# Design review: a nanobody against a DUF3263 domain-containing protein

Target, DUF3263 domain-containing protein: MNIAEALELERMWWRLLGAKDEAIRERFGLSPVRYYQQLNAIIETPEALALDAQTVNRLRRIRGLKWS

Starting nanobody, numbered sequentially along the chain: DVQLVESGGGLVQAGGSLRVSCAASGRTSSLVEMGWFRQAPGKEREFVAAIELSDGETYYADSVKGRFTISRDSAKNTVYLQMNSLKPEDTAVYYCAAIRRGSPLSSNIAARFAYWGQGTQVTVSS

Folding the sequences together gives this model.
């Protein structure tokens, strides 16, 4: 999944659940479950942080992830 | 656990202003975001505004940008929604909601927003 495109979708594009799920399938060819599994991995990477620190840090805070 | 209580709803004329408040109590240290949703009769619940409790960053639905302002007090246990230039289309029940640390990243609002208030009615007459 393309990191920049995923972070763009997370920023503010879709506020309703049904619309976001369809956008995920159309843009990435993924089920929503697989999208969020990949997103959880993406937000731990230095590349994602460099691209959009505000979005990555927001997602990390929601998940409560520990970085060791 | 966490309880959210809205207040400040009411009847106001178009073009007017209203401020609604949401007080959080209980284990509030686990909260990472608070925000507002609204639901008009016959419509789906929609996002209005949210604020990150860590740094104060705000987010707005396009339909309210420039008219509504979300804010918090210094204790981070109360958020406000200042609603200016109100339109009849803003008539809805306004719900306070909060995300706790550890919530799943999901399109499912019930899984992501762990806590919801009972709602406060805002009615904008022409």
């Amino acid at each position: 999944m393309n990191i920049a495109e995923a972070l763009e979708l997370e920023r503010m594009w879709w506020r309703l659940l049904g619309a976001k799920d369809e956008a995920i399938r159309e843009r990435f060819g993924l089920s929503p479950v697989r999208y969020y599994q990949q997103l959880n991995a993406i937000i731990e990477t230095p590349e994602a942080l460099a691209l959009d620190a505000q979005t990555v840090n927001r997602l990390r805070r929601i998940r409560g992830l520990k970085w060791s | 656990d966490v309880q959210l209580v809205e207040s400040g709803g009411g009847l106001v004329q178009a073009g007017g202003s209203l401020r609604v408040s949401c007080a959080a109590s209980g284990r509030t240290s686990s909260l990472v975001e608070m925000g507002w949703f609204r639901q008009a009769p016959g419509k789906e619940r929609e996002f209005v505004a949210a604020i990150e409790l860590s740094d104060g960053e705000t987010y707005y639905a396009d339909s309210v940008k420039g008219r509504f302002t979300i804010s918090r007090d210094s204790a981070k246990n109360t958020v406000y929604l200042q609603m200016n230039s109100l339109k009849p289309e803003d008539t809805a029940v306004y719900y306070c909601a909060a995300i706790r640390r550890g919530s799943p990243l999901s399109s499912n609002i019930a899984a992501r927003f762990a806590y919801w208030g009972q709602g406060t009615q805002v009615t904008v007459s022409s």

The structures and binding effects described here all come from computation, and none has been measured.

## 1. p.Glu52Tyr

Glu52, in the binder's CDR2, lies against target Arg58 and forms a salt bridge with target Arg61. Tyrosine here is predicted to diminish binding, so the starting design remains the baseline. The variant cannot be placed reliably on the target, but losing a negative charge beside two arginines is a plausible cost.

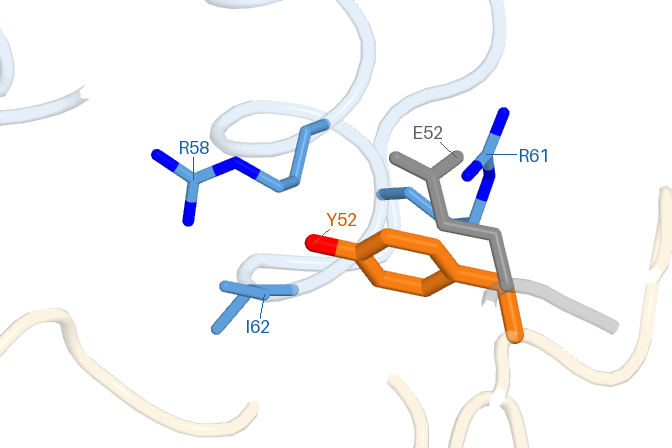
The p.Glu52Tyr change, with the old side chain in gray, the new one in orange, and target Arg58, Arg61 and Ile62 in blue. Throughout, dashed lines are the polar contacts of just the one model drawn; some don't hold up in repeat predictions, and the text doesn't count them.

## 2. p.Gly102Phe

Gly102 in CDR3 makes a backbone-to-backbone hydrogen bond with target Ile62. The phenylalanine variant is expected to be a weaker binder. Its position on the target is uncertain; the loop may need glycine's small size or flexibility to bring the backbones together.

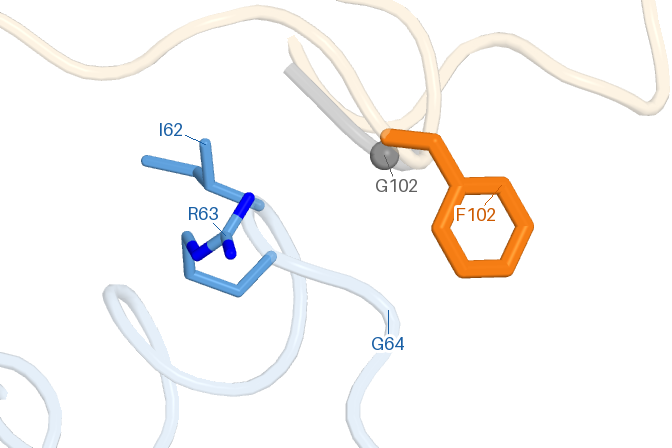
The p.Gly102Phe variant laid onto the baseline pose, near target Ile62, Arg63 and Gly64.

## 3. p.Glu33Gln/p.Leu105Val/p.Ser107Val/p.Arg112Glu

Glu33 in CDR1 forms a salt bridge with target Arg58. In CDR3, Leu105 nestles among target Tyr36, Leu59, Ile62 and Arg63, Ser107 hydrogen-bonds to target Asp21 and Tyr36, and Arg112 sits near the like charges of target Lys20 and Arg58.

Together the changes give a predicted loss. No dependable complex emerges, though sacrificing polar bonds and leucine's reach may outweigh any relief of charge repulsion.

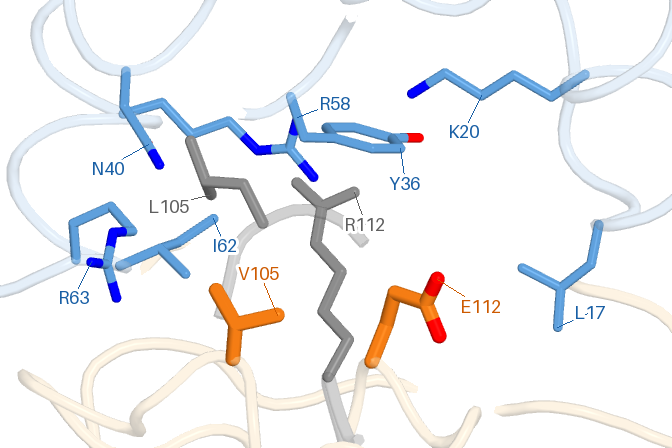
The p.Leu105Val/p.Arg112Glu changes overlaid on the baseline pose, with target Lys20, Tyr36, Arg58 and Ile62.

## 4. p.Val32Asp

Val32 in CDR1 rests against target Ile62. With aspartate, the nanobody is predicted to bind worse. The new contacts are unresolved, but a carboxylate is probably a poor partner for that hydrophobic side chain.

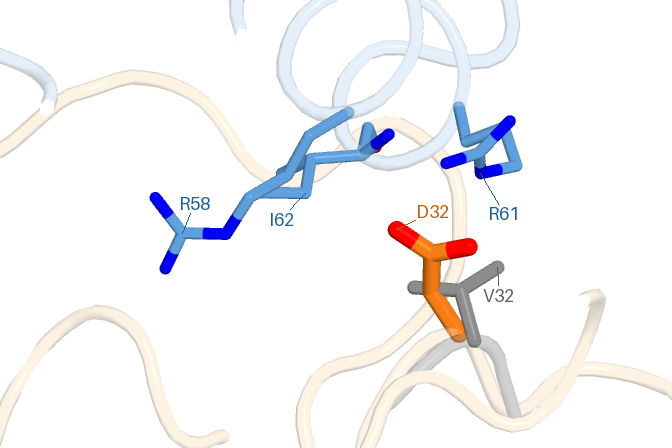
The p.Val32Asp variant superimposed on the baseline pose, beside target Arg58, Arg61 and Ile62.

## 5. p.Glu33Ile/p.Glu52Asp/p.Tyr59Trp/p.Ser106Thr

Binder Glu33 and Glu52 pair with target Arg58 and Arg61, respectively. Tyr59 in CDR2 leans on target Arg58, while Ser106 in CDR3 only grazes target Tyr36. The combination is predicted to boost binding and becomes the baseline.

Binder Ile33 trades a salt bridge for packing against target Arg58, which now pairs with binder Glu57. Asp52 keeps the glutamate's contacts, Thr106 stays peripheral, and Trp59 extends to target Trp13 and Trp14. Binder Asp55 gains a hydrogen bond to target Gln54, while binder Ser54 loses its bond to target Arg61 and binder Arg101 leaves target Gly64. The broader aromatic surface of Trp59 may help, but no single change can be credited.

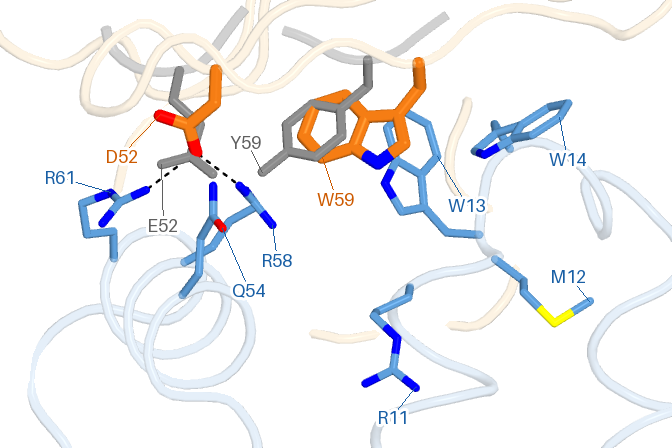
The p.Tyr59Trp/p.Glu52Asp changes with target Trp13, Trp14, Arg58 and Arg61.

## 6. p.Arg100Lys/p.Gly102Glu/p.Ser103Tyr/p.Ser107Arg

In CDR3, Arg100 skims target Ile62, Gly102 and Ser103 bond to that residue backbone to backbone, and the Ser107 backbone bonds to target Tyr36. The predicted loss is large. No reliable pose is available to explain it, although three bulkier side chains could disrupt a loop that depends on close backbone approach.

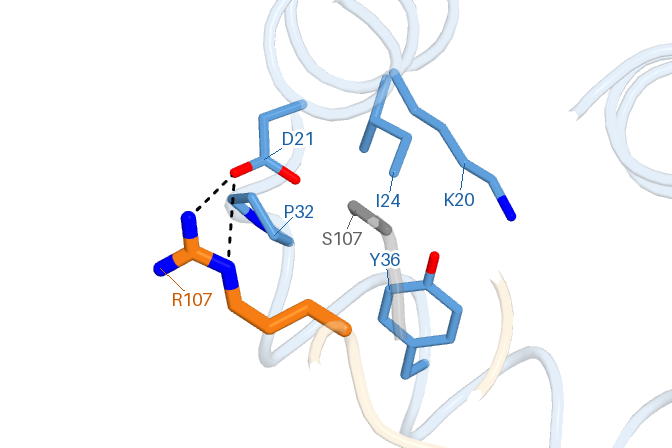
The p.Ser107Arg change near target Lys20, Asp21 and Tyr36.

## 7. p.Ile33Tyr/p.Trp59Met/p.Gly102Asn/p.Ala110Leu

Binder Ile33 contacts target Arg58, and Trp59 spans target Trp13, Trp14 and Arg58. In CDR3, Gly102 bonds to target Ile62 and Ala110 brushes target Leu17. This variant is expected to be a much weaker binder. Its docking is uncertain, leaving the lost indole ring and the replaced glycine as suspects only.

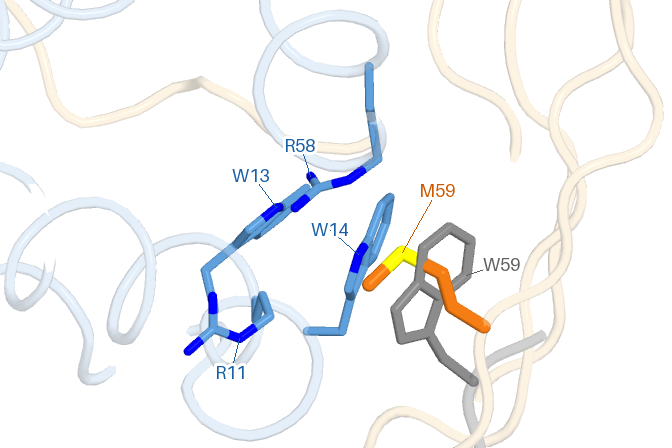
The p.Trp59Met change beside target Trp13, Trp14 and Arg58.

## 8. p.Asp52Leu

Binder Asp52 touches target Arg58 and forms a salt bridge with target Arg61. Leucine is predicted to diminish binding sharply. The model settles on no trustworthy arrangement, but since leucine branches much as aspartate does, the missing charge is the likelier cause.

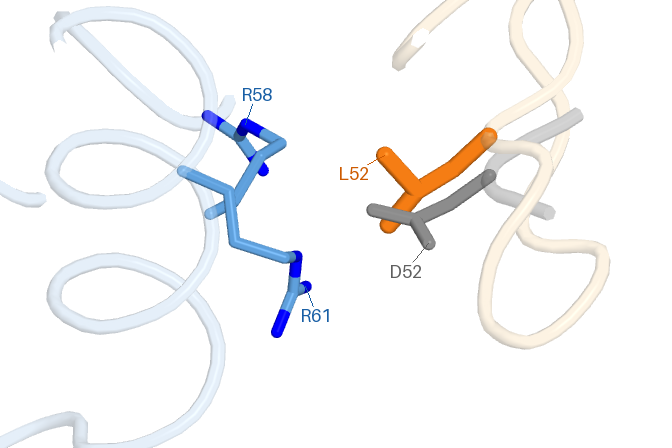
The p.Asp52Leu change with target Arg58 and Arg61.

## 9. p.Asp52Tyr

Tyrosine now replaces the same aspartate facing target Arg58 and Arg61. The variant is predicted to bind far worse than the baseline. Its contacts cannot be assigned, yet the result agrees with variants 1 and 8 in suggesting that this position needs an acid.

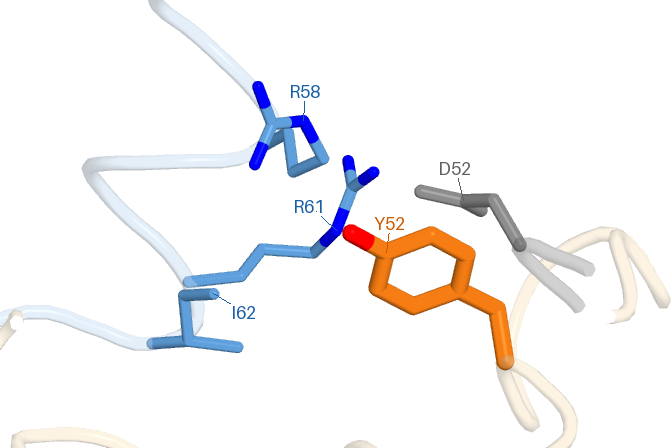
The p.Asp52Tyr change near target Arg58, Arg61 and Ile62.

## 10. p.Val32Tyr

In the baseline, binder Val32 sits against target Arg61 and Ile62. Tyrosine brings a large predicted loss. The ring may be too big for the space, though there is no credible pose to confirm this.

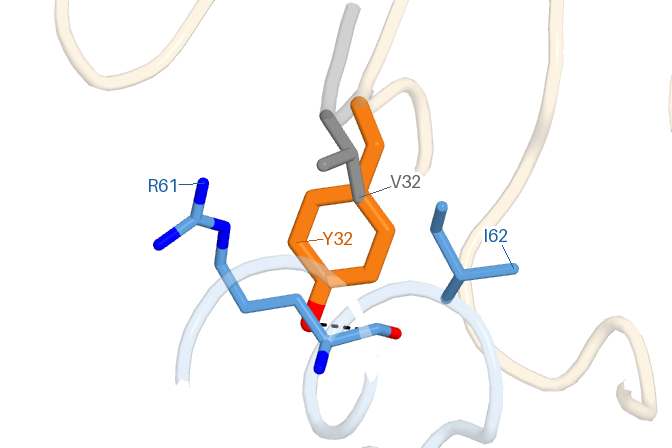
The p.Val32Tyr change beside target Arg61 and Ile62.

## 11. p.Leu105Ser

Binder Leu105 lies against Asn40, Leu59 and Arg63 on the target's helices. The serine variant is expected to be a weaker binder. Ser105 touches target Tyr36 instead, and elsewhere binder Phe47 loses target Trp13 and binder Glu57 loses its salt bridge to target Arg58. A small polar side chain probably leaves leucine's niche underfilled.

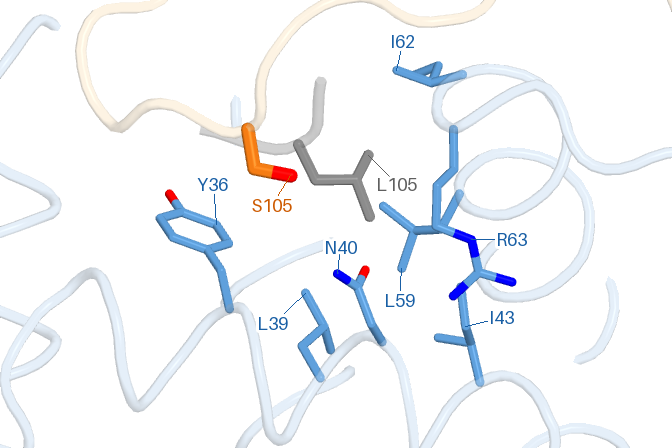
The p.Leu105Ser change among target Tyr36, Asn40, Leu59 and Arg63.

## 12. p.Asn108Asp

Asn108 in CDR3 has no consistent contact with the target. Aspartate yields a predicted gain and is carried into the baseline.

Asp108 lies against target Lys20 and makes a backbone hydrogen bond to target Tyr36. Binder Ser54 regains its bond to target Arg61, and the Leu105 backbone gains one to target Asn40. Because the change adds charge with almost no difference in size, attraction toward the lysine may help seat the loop.

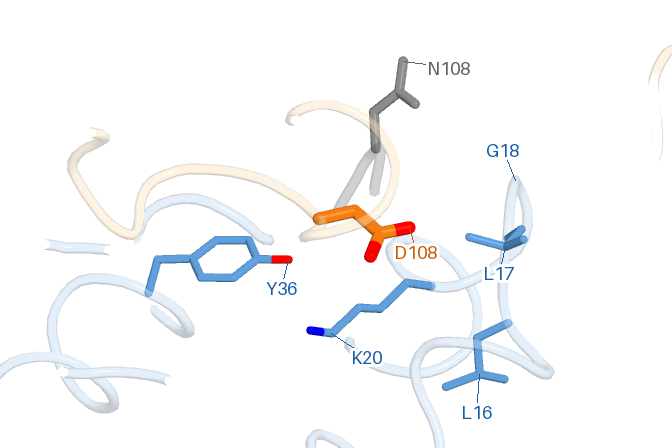
The p.Asn108Asp change with target Leu17, Gly18, Lys20 and Tyr36.

## 13. p.Val32Leu

Leucine lengthens binder Val32, which contacts target Arg61 and Ile62. The change is predicted to diminish binding. Leu32 keeps both neighbors, but binder Asp52 and Asp55 lose the salt bridges they make with target Arg58 in this baseline. Even modest extra bulk may shift the adjacent CDR2.

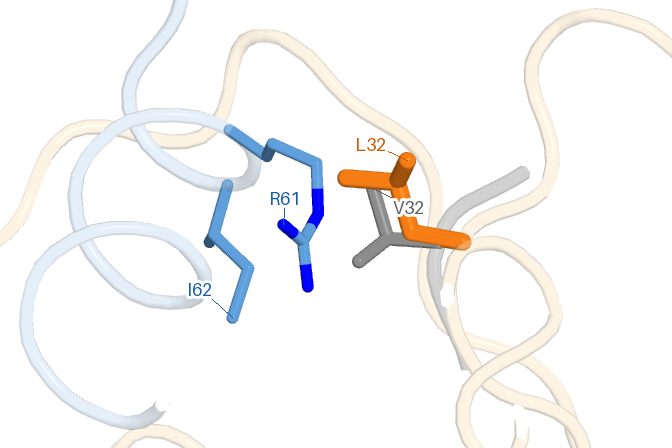
The p.Val32Leu change next to target Arg61 and Ile62.

## 14. p.Trp59Arg/p.Ile99Val/p.Thr106Ser/p.Ser107Gln

Binder Trp59 covers target Trp13, Trp14 and Arg58. In CDR3, Ile99 meets target Ile62, while Thr106 and Ser107 scarcely reach target Tyr36. The variant is predicted to bind worse.

Arg59 retains packing only with target Trp14 and puts a positive charge near target Arg58. The other changed positions keep similar contacts, making Arg59 the likeliest cause, although it is not tested alone.

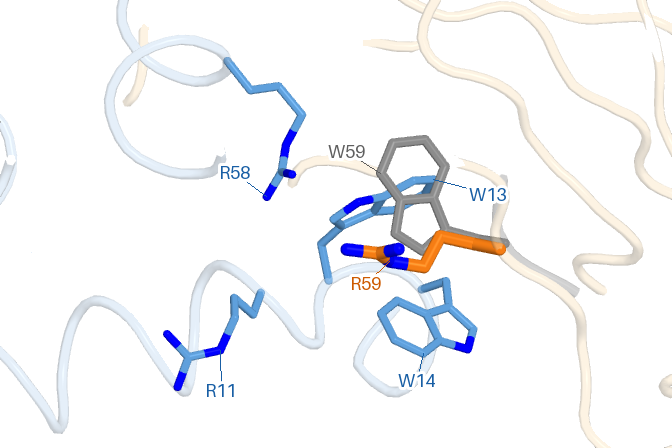
The p.Trp59Arg change with target Trp13, Trp14 and Arg58.

## 15. p.Ser54Gln

Ser54 in CDR2 touches target Arg61 and hydrogen-bonds to it. Predicted binding is essentially unchanged with glutamine, and the baseline keeps serine. The glutamine maintains contact without the hydrogen bond, suggesting that this bond contributes little.

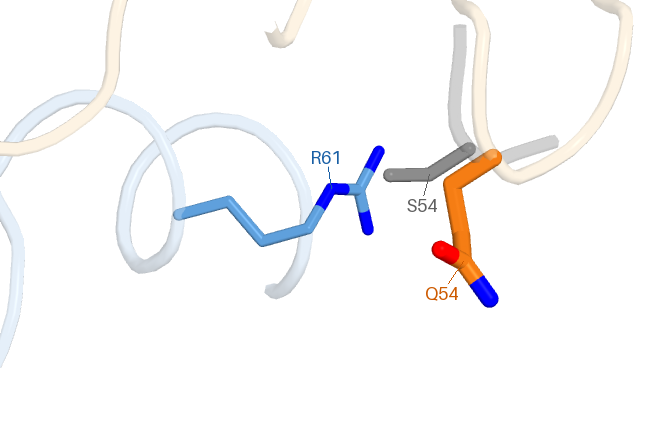
The p.Ser54Gln change beside target Arg61.

## 16. p.Arg112Pro

Binder Arg112 makes only glancing contact with target Ile62. Proline produces a predicted loss.

Pro112 has no stable target partner, and contacts shift elsewhere. Binder Leu105 and Thr106 engage target Tyr36 and Ser107 meets target Lys20, but the Leu105 bond to target Asn40 disappears, as do the Asp52 and Asp55 salt bridges to target Arg58. Proline probably acts indirectly, by reshaping CDR3.

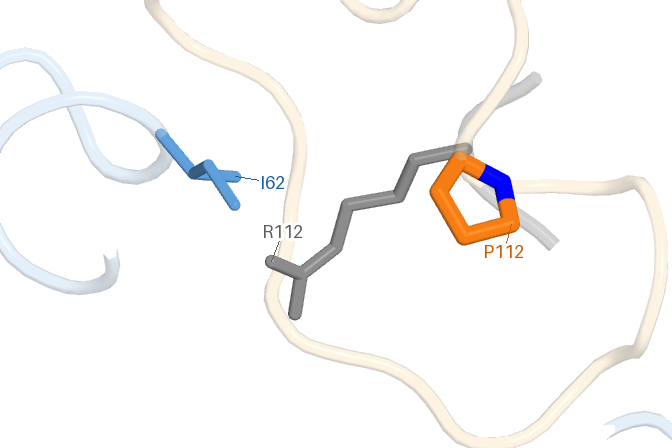
The p.Arg112Pro change with target Ile62.

## 17. p.Ile99Thr

Binder Ile99 makes hydrophobic contact with target Ile62. With threonine, the nanobody is expected to be a far weaker binder. Thr99 holds no persistent contact, and binder Asp52 and Asp55 lose their salt bridges to target Arg58. Valine keeps the Ile62 contact in variant 14 at about threonine's size, so polarity may be the main problem.

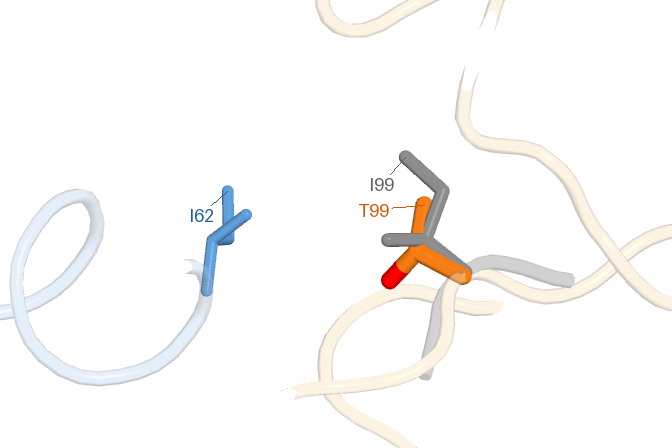
The p.Ile99Thr change near target Ile62.

## 18. p.Ile99Val/p.Leu105Phe/p.Asp108Thr/p.Phe113Leu

In CDR3, Ile99 touches target Ile62, and Leu105 fits against target Leu59, Ile62 and Arg63 while bonding to Asn40. Binder Asp108 engages target Lys20 and Tyr36, and Phe113 meets target Trp13.

These changes are predicted to diminish binding greatly. With no convincing bound structure, crowding at position 105, lost charge at 108 and reduced packing at 99 and 113 all remain possible reasons.

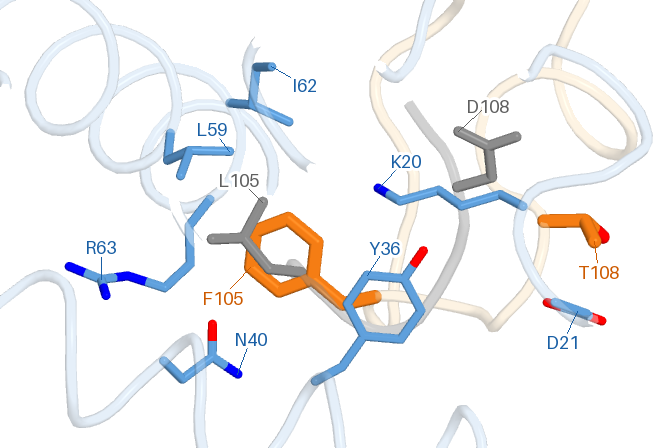
The p.Leu105Phe/p.Asp108Thr changes among target Lys20, Tyr36, Asn40, Leu59 and Ile62.

## 19. p.Ile109Pro

Ile109 in CDR3 rests on target Trp13 and Ile62. The proline variant is predicted to bind far better and becomes the baseline.

Pro109 contacts target Trp13, Leu17 and Lys20. Neighboring binder Asp108 now touches target Gly18 and hydrogen-bonds to the backbone of target Ala19 and Lys20. Proline's restricted backbone may hold a turn that presents the carboxylate to these amide groups. Binder Phe47 loses target Trp13, and the Asp52 and Asp55 salt bridges to target Arg58 also go, so losing those bridges is unlikely by itself to explain variants 13, 16 and 17.

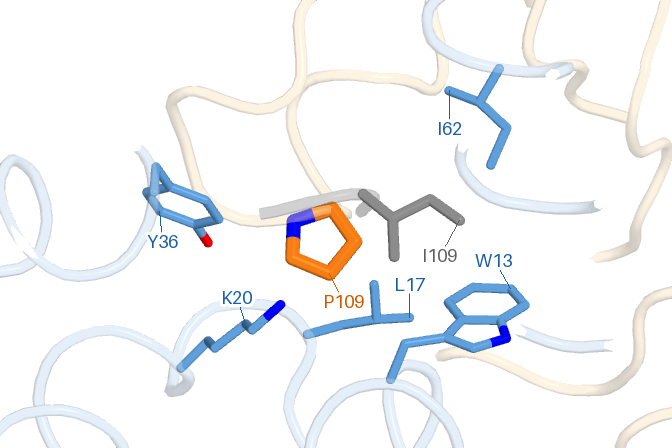
The p.Ile109Pro change with target Trp13, Leu17, Lys20 and Ile62.

## The resulting design

Variant 19 is the best overall and is expected to be a much stronger binder than the starting nanobody. It carries p.Glu33Ile/p.Glu52Asp/p.Tyr59Trp/p.Ser106Thr/p.Asn108Asp/p.Ile109Pro.

Final sequence: DVQLVESGGGLVQAGGSLRVSCAASGRTSSLVIMGWFRQAPGKEREFVAAIDLSDGETWYADSVKGRFTISRDSAKNTVYLQMNSLKPEDTAVYYCAAIRRGSPLTSDPAARFAYWGQGTQVTVSS

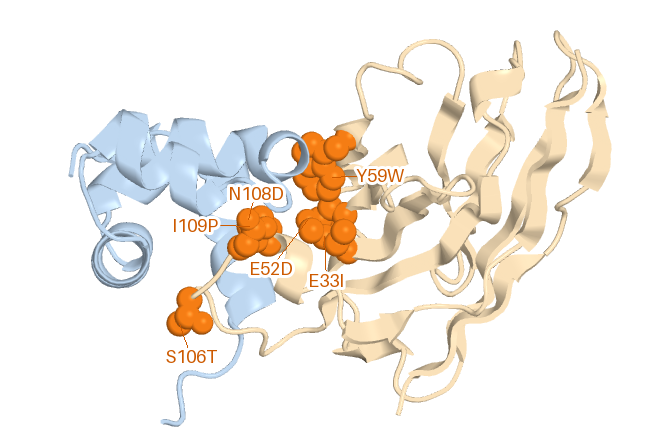
The whole final complex, with the target in pale blue, the binder in pale orange and side chains that differ from the start as orange spheres.

## What this target wants from a binder

Around target Ile62, the predictions favor closely fitting aliphatic side chains: binder Val32, Ile99 and Leu105, alongside backbone bonds from Gly102 and Ser103. Facing target Arg61, they favor an acid at binder position 52, accompanied by Asp55, while binder position 54 tolerates glutamine.

Target Trp13, Trp14 and Leu17 take a largely aromatic covering from binder Trp59, Phe113 and framework Phe37 and Phe47. The clearest individual predicted gains come from binder Asp108 and Pro109, an acid and a rigid neighbor set against the target stretch from Leu17 to Lys20.

The predictions disfavor uncharged replacements at binder position 52, added bulk or an acid at 32, small polar residues at 99 and 105, and proline at 112. Replacing Gly102 also looks costly, as does replacing Trp59, although the evidence for the latter comes only from combined changes.